Mutating a minibinder against a Flavobacteriales DUF7793 protein

The target is a DUF7793 domain-containing protein from Flavobacteriales, and the sequence here may be just one domain of it. The site spans several helices, strands and neighbouring loops.

Target sequence: MNFLEFDYDSIVNKFQMEQIAFVWRSDNILHYRVKSDAHITMKDINASLEVVKAWGKNNKYLHLFEAGQNATVDAEVREWASSSDQNQYTIADAILVKDRAQRLIANLYIRFNDPIKPTRVFTSQSEAIKWLLEQGATYALTNPSWNKQTIK

The starting binder has 70 residues and three helices: PPRISAWHLFVFSILFDEAAERHGWDPDDDPWDQEDLVEIFEEAAAAAGFRLNERYSDDSRRAILREIDQ

Co-folded model of the target and the binder:
């Protein structure tokens, strides 16, 4: 897989590590990709989130999650994800999954566990982006100082 | 019901994919093996920190099967 391939017209920042790659779009979508065959540790999470924090500068943003094939996480990452009150700076989160089965199963998990923020699962990147931008537009109506576009 | 982060849900999706691979489960099957899918869901949920025995019942399992049939 070509982990540098983010086919977007307006990228403000991009970064890659051995296990993770991500871009910040001019419309404040962070596309966060765990690479195929990655094994994610807390070192990976902490290193990536420090970069994201530096880019965001306490501004709120829209988050798109994606994992490649055969990704795994260690026990410490599982514990962090389940017990932490992470990243107060996201407005809405979209999770991109491979197929309709994964979407159904993730939605079933949501029925037993309420997301803290607007959260939705997609099999289409374009649909995920459309939904995230709608969430941003709604947020802007009550938060007029929020910059829908990253600084130019 | 307990509140979760998007990171929790994302990690769950990774754990589900891993468990499905261990079970040899094929998402392209039609119809899906419902009992196998429920077992994979329960395995991944437990790994993600979901406390099945506290909020999970025969009614919850039946609801899962109905969602799978749709």
């Amino acid at each position: 897989m070509n982990f540098l391939e983010f086919d977007y017209d307006s990228i403000v920042n991009k970064f890659q590590m051995e296990q993770i790659a991500f871009v910040w779009r001019s419309d404040n979508i962070l596309h966060y990709r765990v690479k195929s065959d990655a094994h994610i540790t807390m070192k990976d999470i902490n290193a990536s989130l420090e970069v994201v924090k530096a880019w965001g500068k306490n501004n709120k943003y829209l988050h798109l999650f994606e994992a490649g094939q055969n990704a795994t996480v260690d026990a410490e990452v599982r514990e962090w994800a389940s017990s932490s009150d992470q990243n107060q700076y996201t407005i809405a989160d979209a999770i991109l999954v491979k197929d309709r089965a994964q979407r159904l199963i993730a939605n079933l998990y949501i029925r037993f566990n309420d997301p803290i923020k607007p959260t939705r699962v997609f099999t289409s990147q374009s649909e995920a982006i459309k939904w995230l931008l709608e969430q941003g537009a709604t947020y802007a109506l009550t938060n007029p100082s929020w910059n829908k576009q990253t600084i130019k | 019901p307990p509140r979760i982060s998007a990171w929790h849900l994302f990690v769950f999706s990774i754990l589900f994919d891993e468990a499905a691979e261990r079970h040899g489960w094929d998402p392209d099957d039609d119809p899906w093996d419902q009992e196998d899918l429920v077992e994979i869901f329960e395995e991944a949920a437990a790994a993600a920190g979901f406390r099945l025995n506290e909020r999970y019942s025969d009614d919850s399992r039946r609801a899962i099967l109905r969602e799978i049939d749709q």

All structures and effects on binding below are computed predictions, not measurements. Each round mutates the current lead, meaning the best binder so far.

Round 1 changes alanine 6 to glycine, and the variant is predicted to preserve affinity. Ala6, in the binder's first helix, rests against target Phe65 and Asp93, while glycine only grazes them and Ile95. The methyl group seems to contribute little. The starting design remains the current lead.

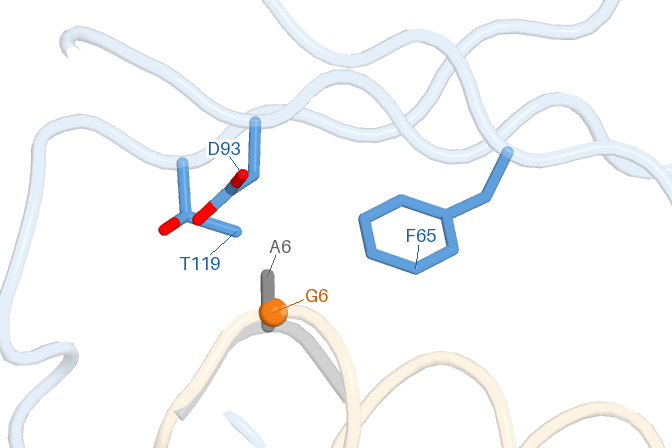
Alanine 6 to glycine, with the old side chain in gray, the new residue in orange, and target Phe65, Asp93 and Thr119 in blue. These views use one predicted model apiece and draw its polar contacts as dashes; the text counts only contacts that most of the models share.

Round 2, arginine 3 to glutamate, gives a predicted loss of affinity. From the binder's N-terminal loop, Arg3 lies against target Asp114 and Ile116 and hydrogen bonds to the backbone of Pro115 and Ile116. Glutamate still touches Ile116 and forms a salt bridge with target Lys117, but the pose shifts, and binder Pro2 and Ile4 lose their backbone hydrogen bonds to that target loop. The new charge pair apparently cannot make up for this.

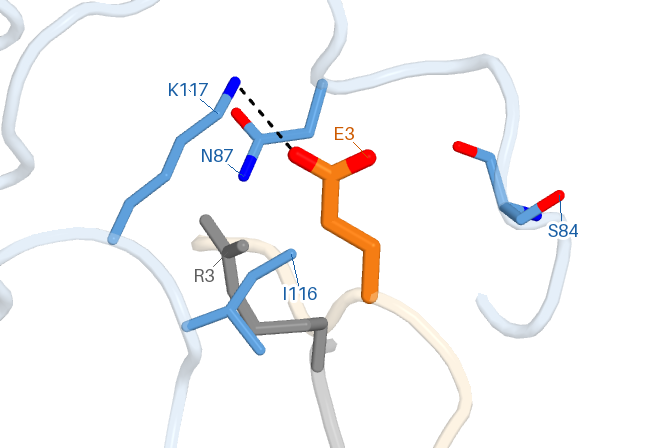
Arginine 3 to glutamate, with the old binder laid onto the new pose, near target Ser84, Asn87, Ile116 and Lys117.

In round 3, aspartate 29 to glutamine appears to leave predicted binding about the same. This binder loop residue has no steady contact with the target, and glutamine only brushes target Arg100. Binder Trp25 loses its contact with target Ala101 at no evident cost. The mutation is not kept.

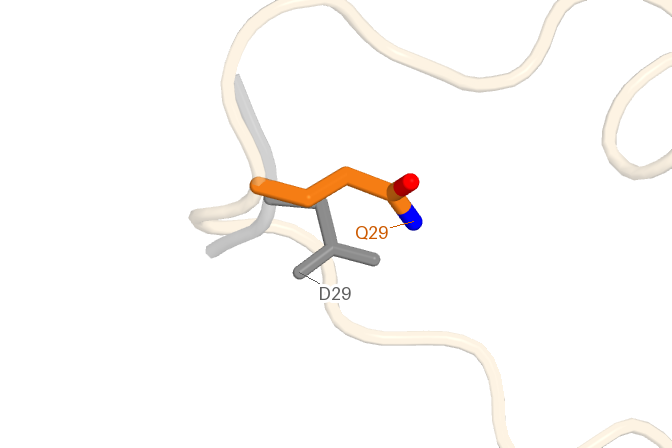
Aspartate 29 to glutamine, with no target residue near enough to draw.

The round 4 variant, phenylalanine 50 to valine, is expected to bind about equally well. Phe50, in the loop after the binder's second helix, covers target Tyr109, Phe112 and Asn113, whereas valine reaches only Asn113. The salt bridge from binder Asp17 to target Lys98 also goes, so neither it nor the ring looks essential. The current lead stays.

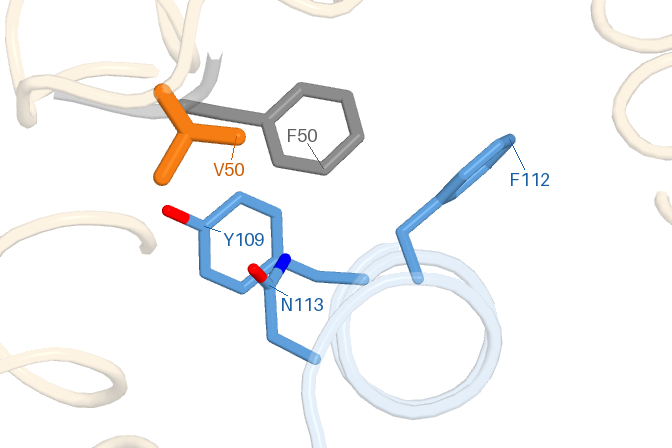
Phenylalanine 50 to valine beside target Tyr109, Phe112 and Asn113.

Round 5 combines alanine 6 to valine, valine 11 to glutamine, phenylalanine 12 to tryptophan and isoleucine 64 to phenylalanine, and predicted binding worsens sharply. In the first helix, Val6 adds target His63 and Ile95, Gln11 loses Ala81, and Trp12 trades Tyr109 for Ala106. In the third, Phe64 leaves target Phe112 for Asn107 and Arg111. Every replacement is larger and the pose shifts, which suggests crowding, though no single mutation can be blamed.

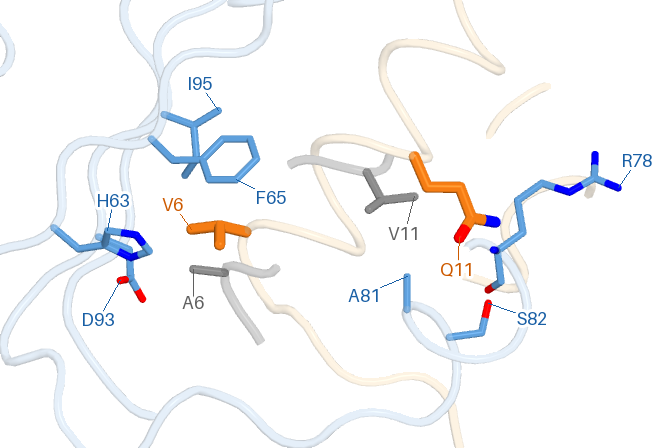
Alanine 6 to valine and valine 11 to glutamine among target His63, Phe65, Arg78, Ala81, Asp93 and Ile95.

Round 6 brings alanine 6 to methionine, serine 13 to tryptophan, aspartate 17 to valine and tryptophan 32 to glutamate. The predicted outcome is a loss of affinity. Met6 adds target Ile95, and Trp13 settles against target Gln102 and Ile105. However, Val17 cannot make aspartate's salt bridge to target Lys98 or its hydrogen bond to Gln102, and Glu32 lets go of target Arg100 and Ala101. These effects cannot be separated here.

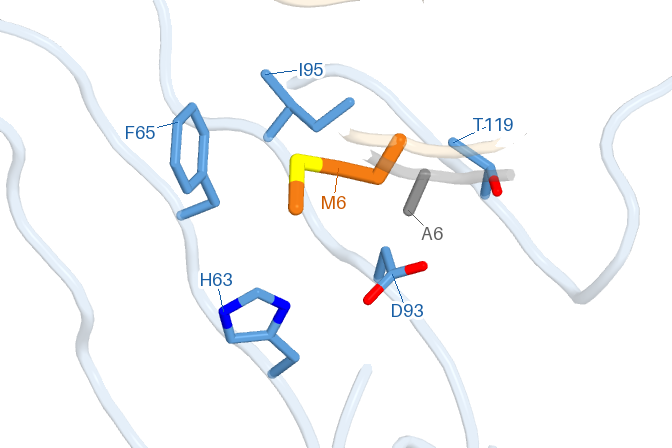
Alanine 6 to methionine near target His63, Phe65, Asp93 and Ile95.

Round 7, with alanine 6 to valine, serine 13 to threonine, phenylalanine 41 to glutamate and phenylalanine 50 to alanine, is computed to lower affinity. Val6 adds target Ile95 and Thr13 meets target Val97, while Ala50 retains only Tyr109. Phe41, in the second helix, spans target Ile105, Leu108 and Tyr109, but glutamate touches just Ile105. A charge on that greasy surface is a plausible cost, although this round does not isolate it.

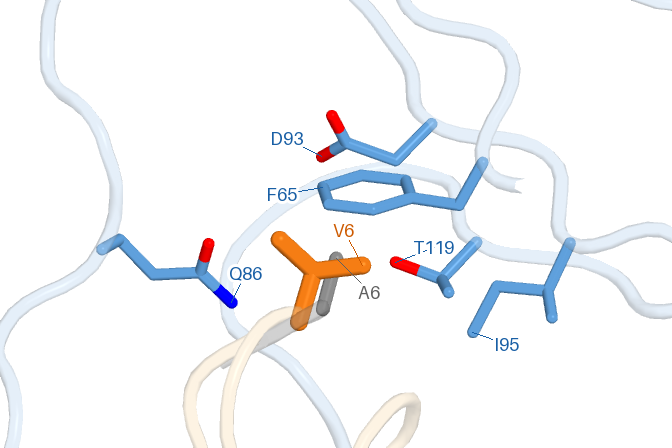
Alanine 6 to valine near target Phe65, Gln86, Asp93 and Ile95.

In round 8, serine 5 to threonine, isoleucine 14 to valine, serine 60 to methionine and glutamate 67 to tyrosine give a predicted affinity loss. Thr5 keeps the hydrogen bond to target Gln86, and Met60 stays on target Phe112. The shorter Val14 no longer reaches target Ala67, and binder Tyr67 moves to target Leu104, giving up Leu108 and the salt bridge with Arg111. Hydrogen bonds from binder Pro2 and Arg3 also disappear, leaving several possible causes.

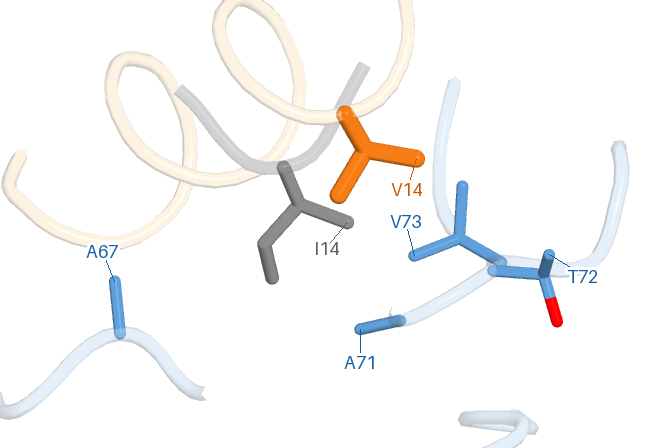
Isoleucine 14 to valine beside target Ala67, Ala71, Thr72 and Val73.

In round 9, alanine 6 to tyrosine appears to impair modelled binding. Tyrosine keeps alanine's partners, adds target His63 and Ile95, and hydrogen bonds to Asn87. Meanwhile binder His8 comes away from target Ala81 and Ser82. The ring probably gains its contacts at the expense of how the rest of the helix sits.

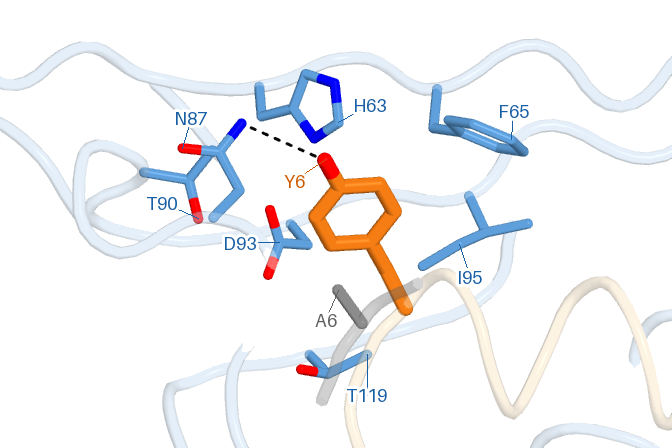
Alanine 6 to tyrosine among target His63, Phe65, Asn87, Asp93 and Ile95.

The round 10 variant, alanine 6 to glutamine, is expected to bind worse. Glutamine also adds target His63 and Ile95, but binder Trp7 loses target Gln86, and binder Phe10 loses target Glu66 and Ile95. Since glycine is tolerated and every variant with a larger residue here has fared worse, limited room is the likely explanation.

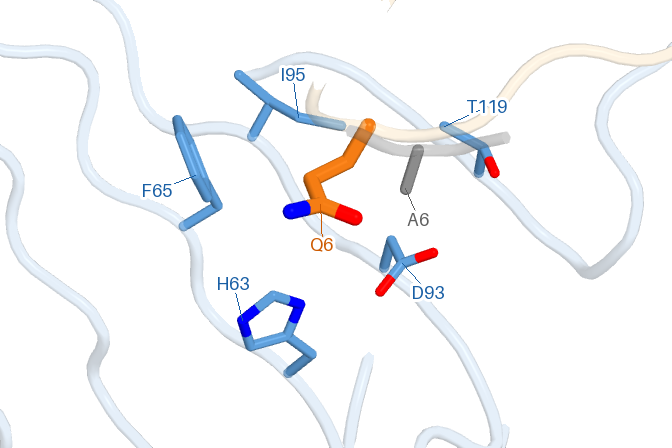
Alanine 6 to glutamine near target His63, Phe65, Asp93 and Ile95.

Round 11 changes tryptophan 32 to histidine, and predicted binding holds. This binder loop tryptophan leans on target Arg100 and Ala101, while histidine finds no steady partner. The salt bridge between binder Glu67 and target Arg111 is lost too, so these contacts seem dispensable. The starting design is still the current lead.

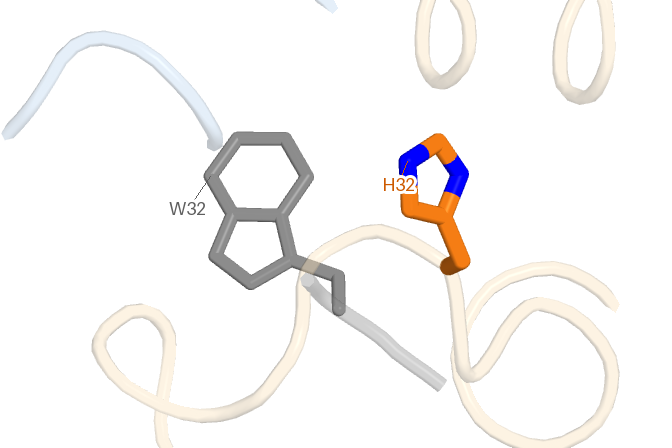
Tryptophan 32 to histidine, with the old binder laid onto the new pose and no target residue near enough to draw.

Round 12 combines arginine 3 to proline, phenylalanine 50 to arginine, arginine 55 to glutamate and tyrosine 56 to arginine. The predicted outcome is a gain of affinity. Pro3 stays against target Ile116 without arginine's hydrogen bonds, and Glu55 loses a glancing contact with target Phe112. Arg50 lies along target Tyr109 and Asn113 and hydrogen bonds to the latter. Arg56 keeps tyrosine's contact with target Phe112 and adds a hydrogen bond to its backbone, while binder Phe41 and Asp59 also reach that residue.

Arginine may suit this end of the target helix because its stem can cover nonpolar surface while its tip donates hydrogen bonds. The credit belongs to the set, though, and all four mutations enter the current lead.

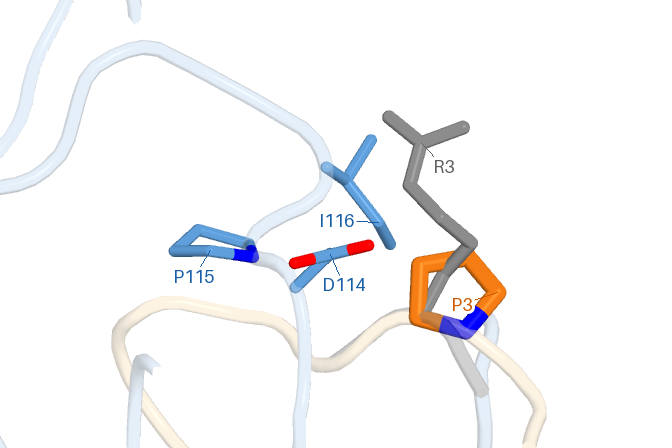
Arginine 3 to proline beside target Asp114, Pro115 and Ile116.

Round 13, phenylalanine 41 to isoleucine, is predicted to lower affinity. The ring now spans target Ile105, Leu108, Tyr109 and Phe112. Isoleucine keeps the aliphatic partners but loses the aromatic ones, and binder Pro27 and Trp32 lose contacts as well. Hydrophobicity alone seems insufficient here without the reach and flat face of the ring.

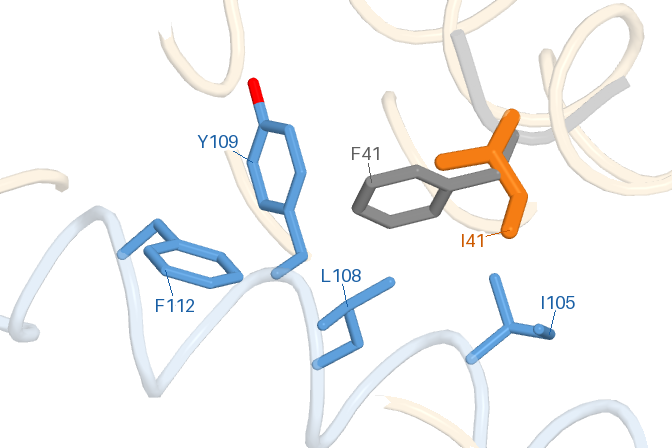
Phenylalanine 41 to isoleucine facing target Ile105, Leu108, Tyr109 and Phe112.

Round 14, valine 11 to glutamate, leads to a computed drop in affinity. Like valine, glutamate sits against target Arg78 and Ala81. It adds a hydrogen bond to Ser82, but no salt bridge with Arg78 appears. Further away, binder Ile4 loses its backbone hydrogen bonds to target Asp114 and Ile116, which may outweigh the local gain.

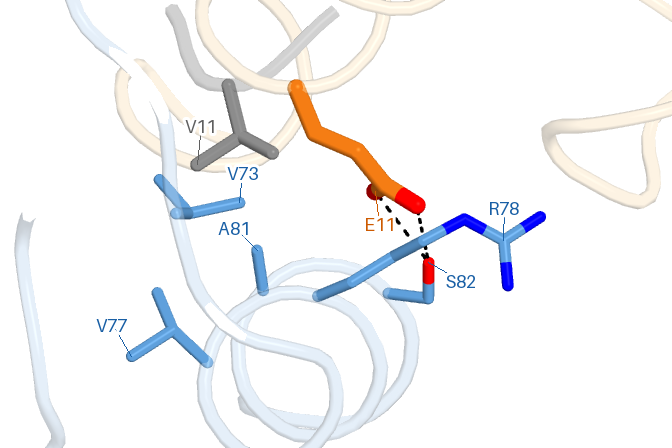
Valine 11 to glutamate near target Val73, Val77, Arg78, Ala81 and Ser82.

In round 15, serine 5 to lysine, phenylalanine 10 to asparagine, serine 60 to isoleucine and glutamate 67 to methionine appear to impair predicted binding severely. In the current lead, Ser5 only skims the target, Ser60 meets target Phe112, and Glu67 meets target Leu104. Binder Phe10 nestles among target Val34, Phe65, Glu66, Ala67 and Ile95. The variant cannot be placed reliably on the target, so its contacts are unknown. Replacing that ring with a small amide is a reasonable suspect, but it is not tested alone.

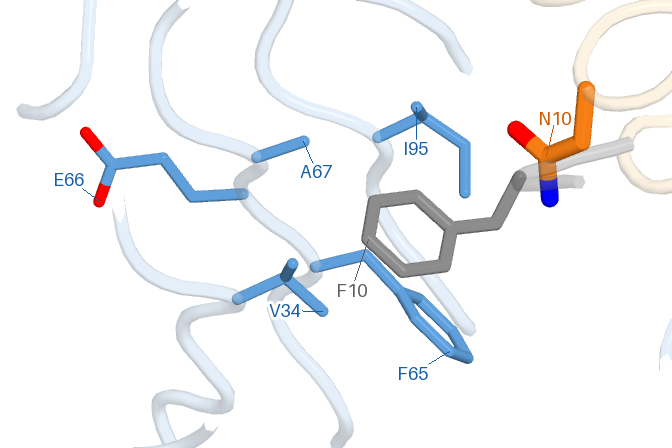
Phenylalanine 10 to asparagine, with the variant laid onto the earlier pose, among target Val34, Phe65, Glu66, Ala67 and Ile95.

The round 16 variant, with isoleucine 4 to alanine, alanine 6 to leucine, aspartate 17 to threonine and glutamate 18 to serine, is expected to bind far worse. The pose shifts, and the backbone of binder residue 4 bonds to target Asn87 instead of Asp114 and Ile116. Leu6 adds target His63 and Ile95, while binder Phe10 loses target Glu66 and Ile95, as in round 10. Thr17 gives up target Lys98 and Gln102, and Ser18 leaves target Thr72. Disturbing both ends of the first helix may explain the size of the drop.

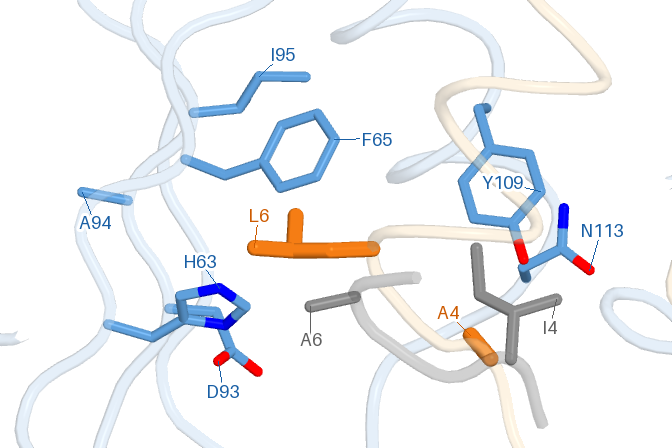
Isoleucine 4 to alanine and alanine 6 to leucine near target His63, Phe65, Asp93, Ile95, Tyr109 and Asn113.

Round 17 changes alanine 63 to tyrosine, and predicted binding improves. Ala63, in the binder's third helix, hardly reaches target Leu108 and Arg111. Tyrosine lies against both and against Leu104, with no contacts lost elsewhere. The ring probably fills open space over the leucines and the arginine stem, so it adds packing without displacing its neighbours. Tyr63 joins the current lead.

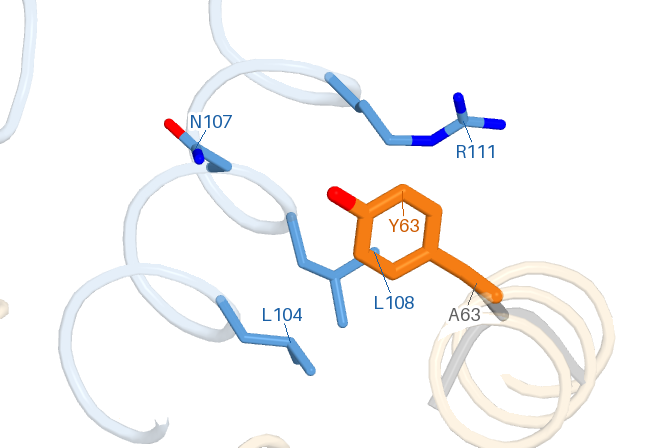
Alanine 63 to tyrosine beside target Leu104, Asn107, Leu108 and Arg111.

Round 18 is histidine 8 to aspartate. The predicted outcome is a large loss of affinity. His8, in the binder's first helix, bridges target Ala81, Ser82 and Tyr109 and hydrogen bonds to the tyrosine. Aspartate keeps that bond but loses Ala81 and Ser82, and binder Ile4 again loses its backbone pairing. A short, charged side chain apparently cannot replace a ring that touches both sides of the site.

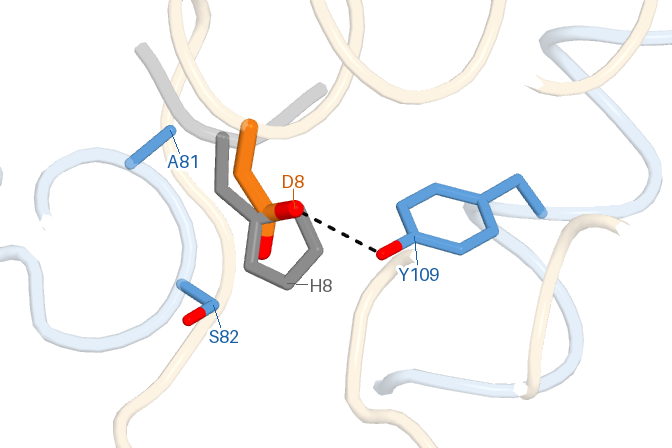
Histidine 8 to aspartate among target Ala81, Ser82 and Tyr109.

Round 19, proline 1 to asparagine, is computed to preserve affinity. Proline only grazes target Phe112 and Asn113, whereas asparagine hydrogen bonds to Asn113 and the backbone of Phe112. Binder Asp59 also gains a salt bridge with target Arg111. The added contacts bring no clear benefit, perhaps because water competes for them, and the mutation is not kept.

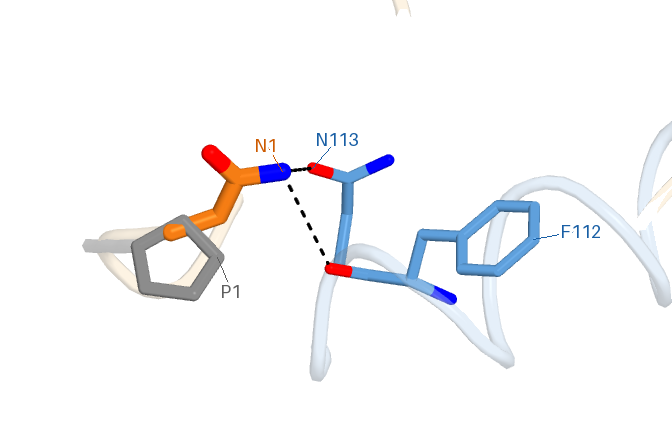
Proline 1 to asparagine beside target Phe112 and Asn113.

The best design overall is the round 17 variant, carrying Pro3, Arg50, Glu55, Arg56 and Tyr63. Its interface is confidently modelled, and it is predicted to bind far better than the start.

Final sequence: PPPISAWHLFVFSILFDEAAERHGWDPDDDPWDQEDLVEIFEEAAAAAGRRLNEERSDDSRRYILREIDQ

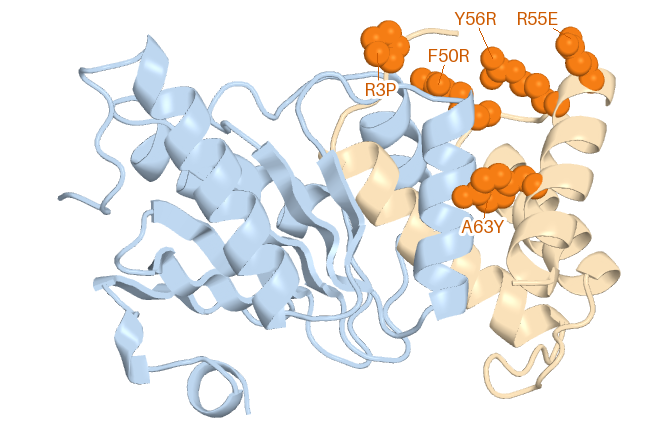
The final complex, with the target in pale blue, the binder in pale orange and the side chains that differ from the start as orange spheres.

The predictions favor a binder whose first helix sits closely against the target strands. That means alanine or glycine at position 6 and histidine at 8, with valine preferred over glutamate at 11. Binder Trp7 and Phe10 provide aromatic packing around target Phe65, although Trp7 is never mutated and Phe10 changes only in a group. The backbone pairing of binder Ile4 with target Asp114 and Ile116 also looks worth protecting, since every variant that loses it is predicted to bind worse.

Along the target helix from Leu104 to Phe112, the predictions favor broad rings, with phenylalanine at binder position 41 and tyrosine at 63. Arginines at 50 and 56 are favored as part of a set with Pro3 and Glu55, while binder positions 1, 29 and 32 tolerate the mutations tried. The changes to avoid are extra bulk at 6, a smaller side chain at 41, acidic residues at 3, 8 or 11, and any new contact that comes at the price of unseating the first helix.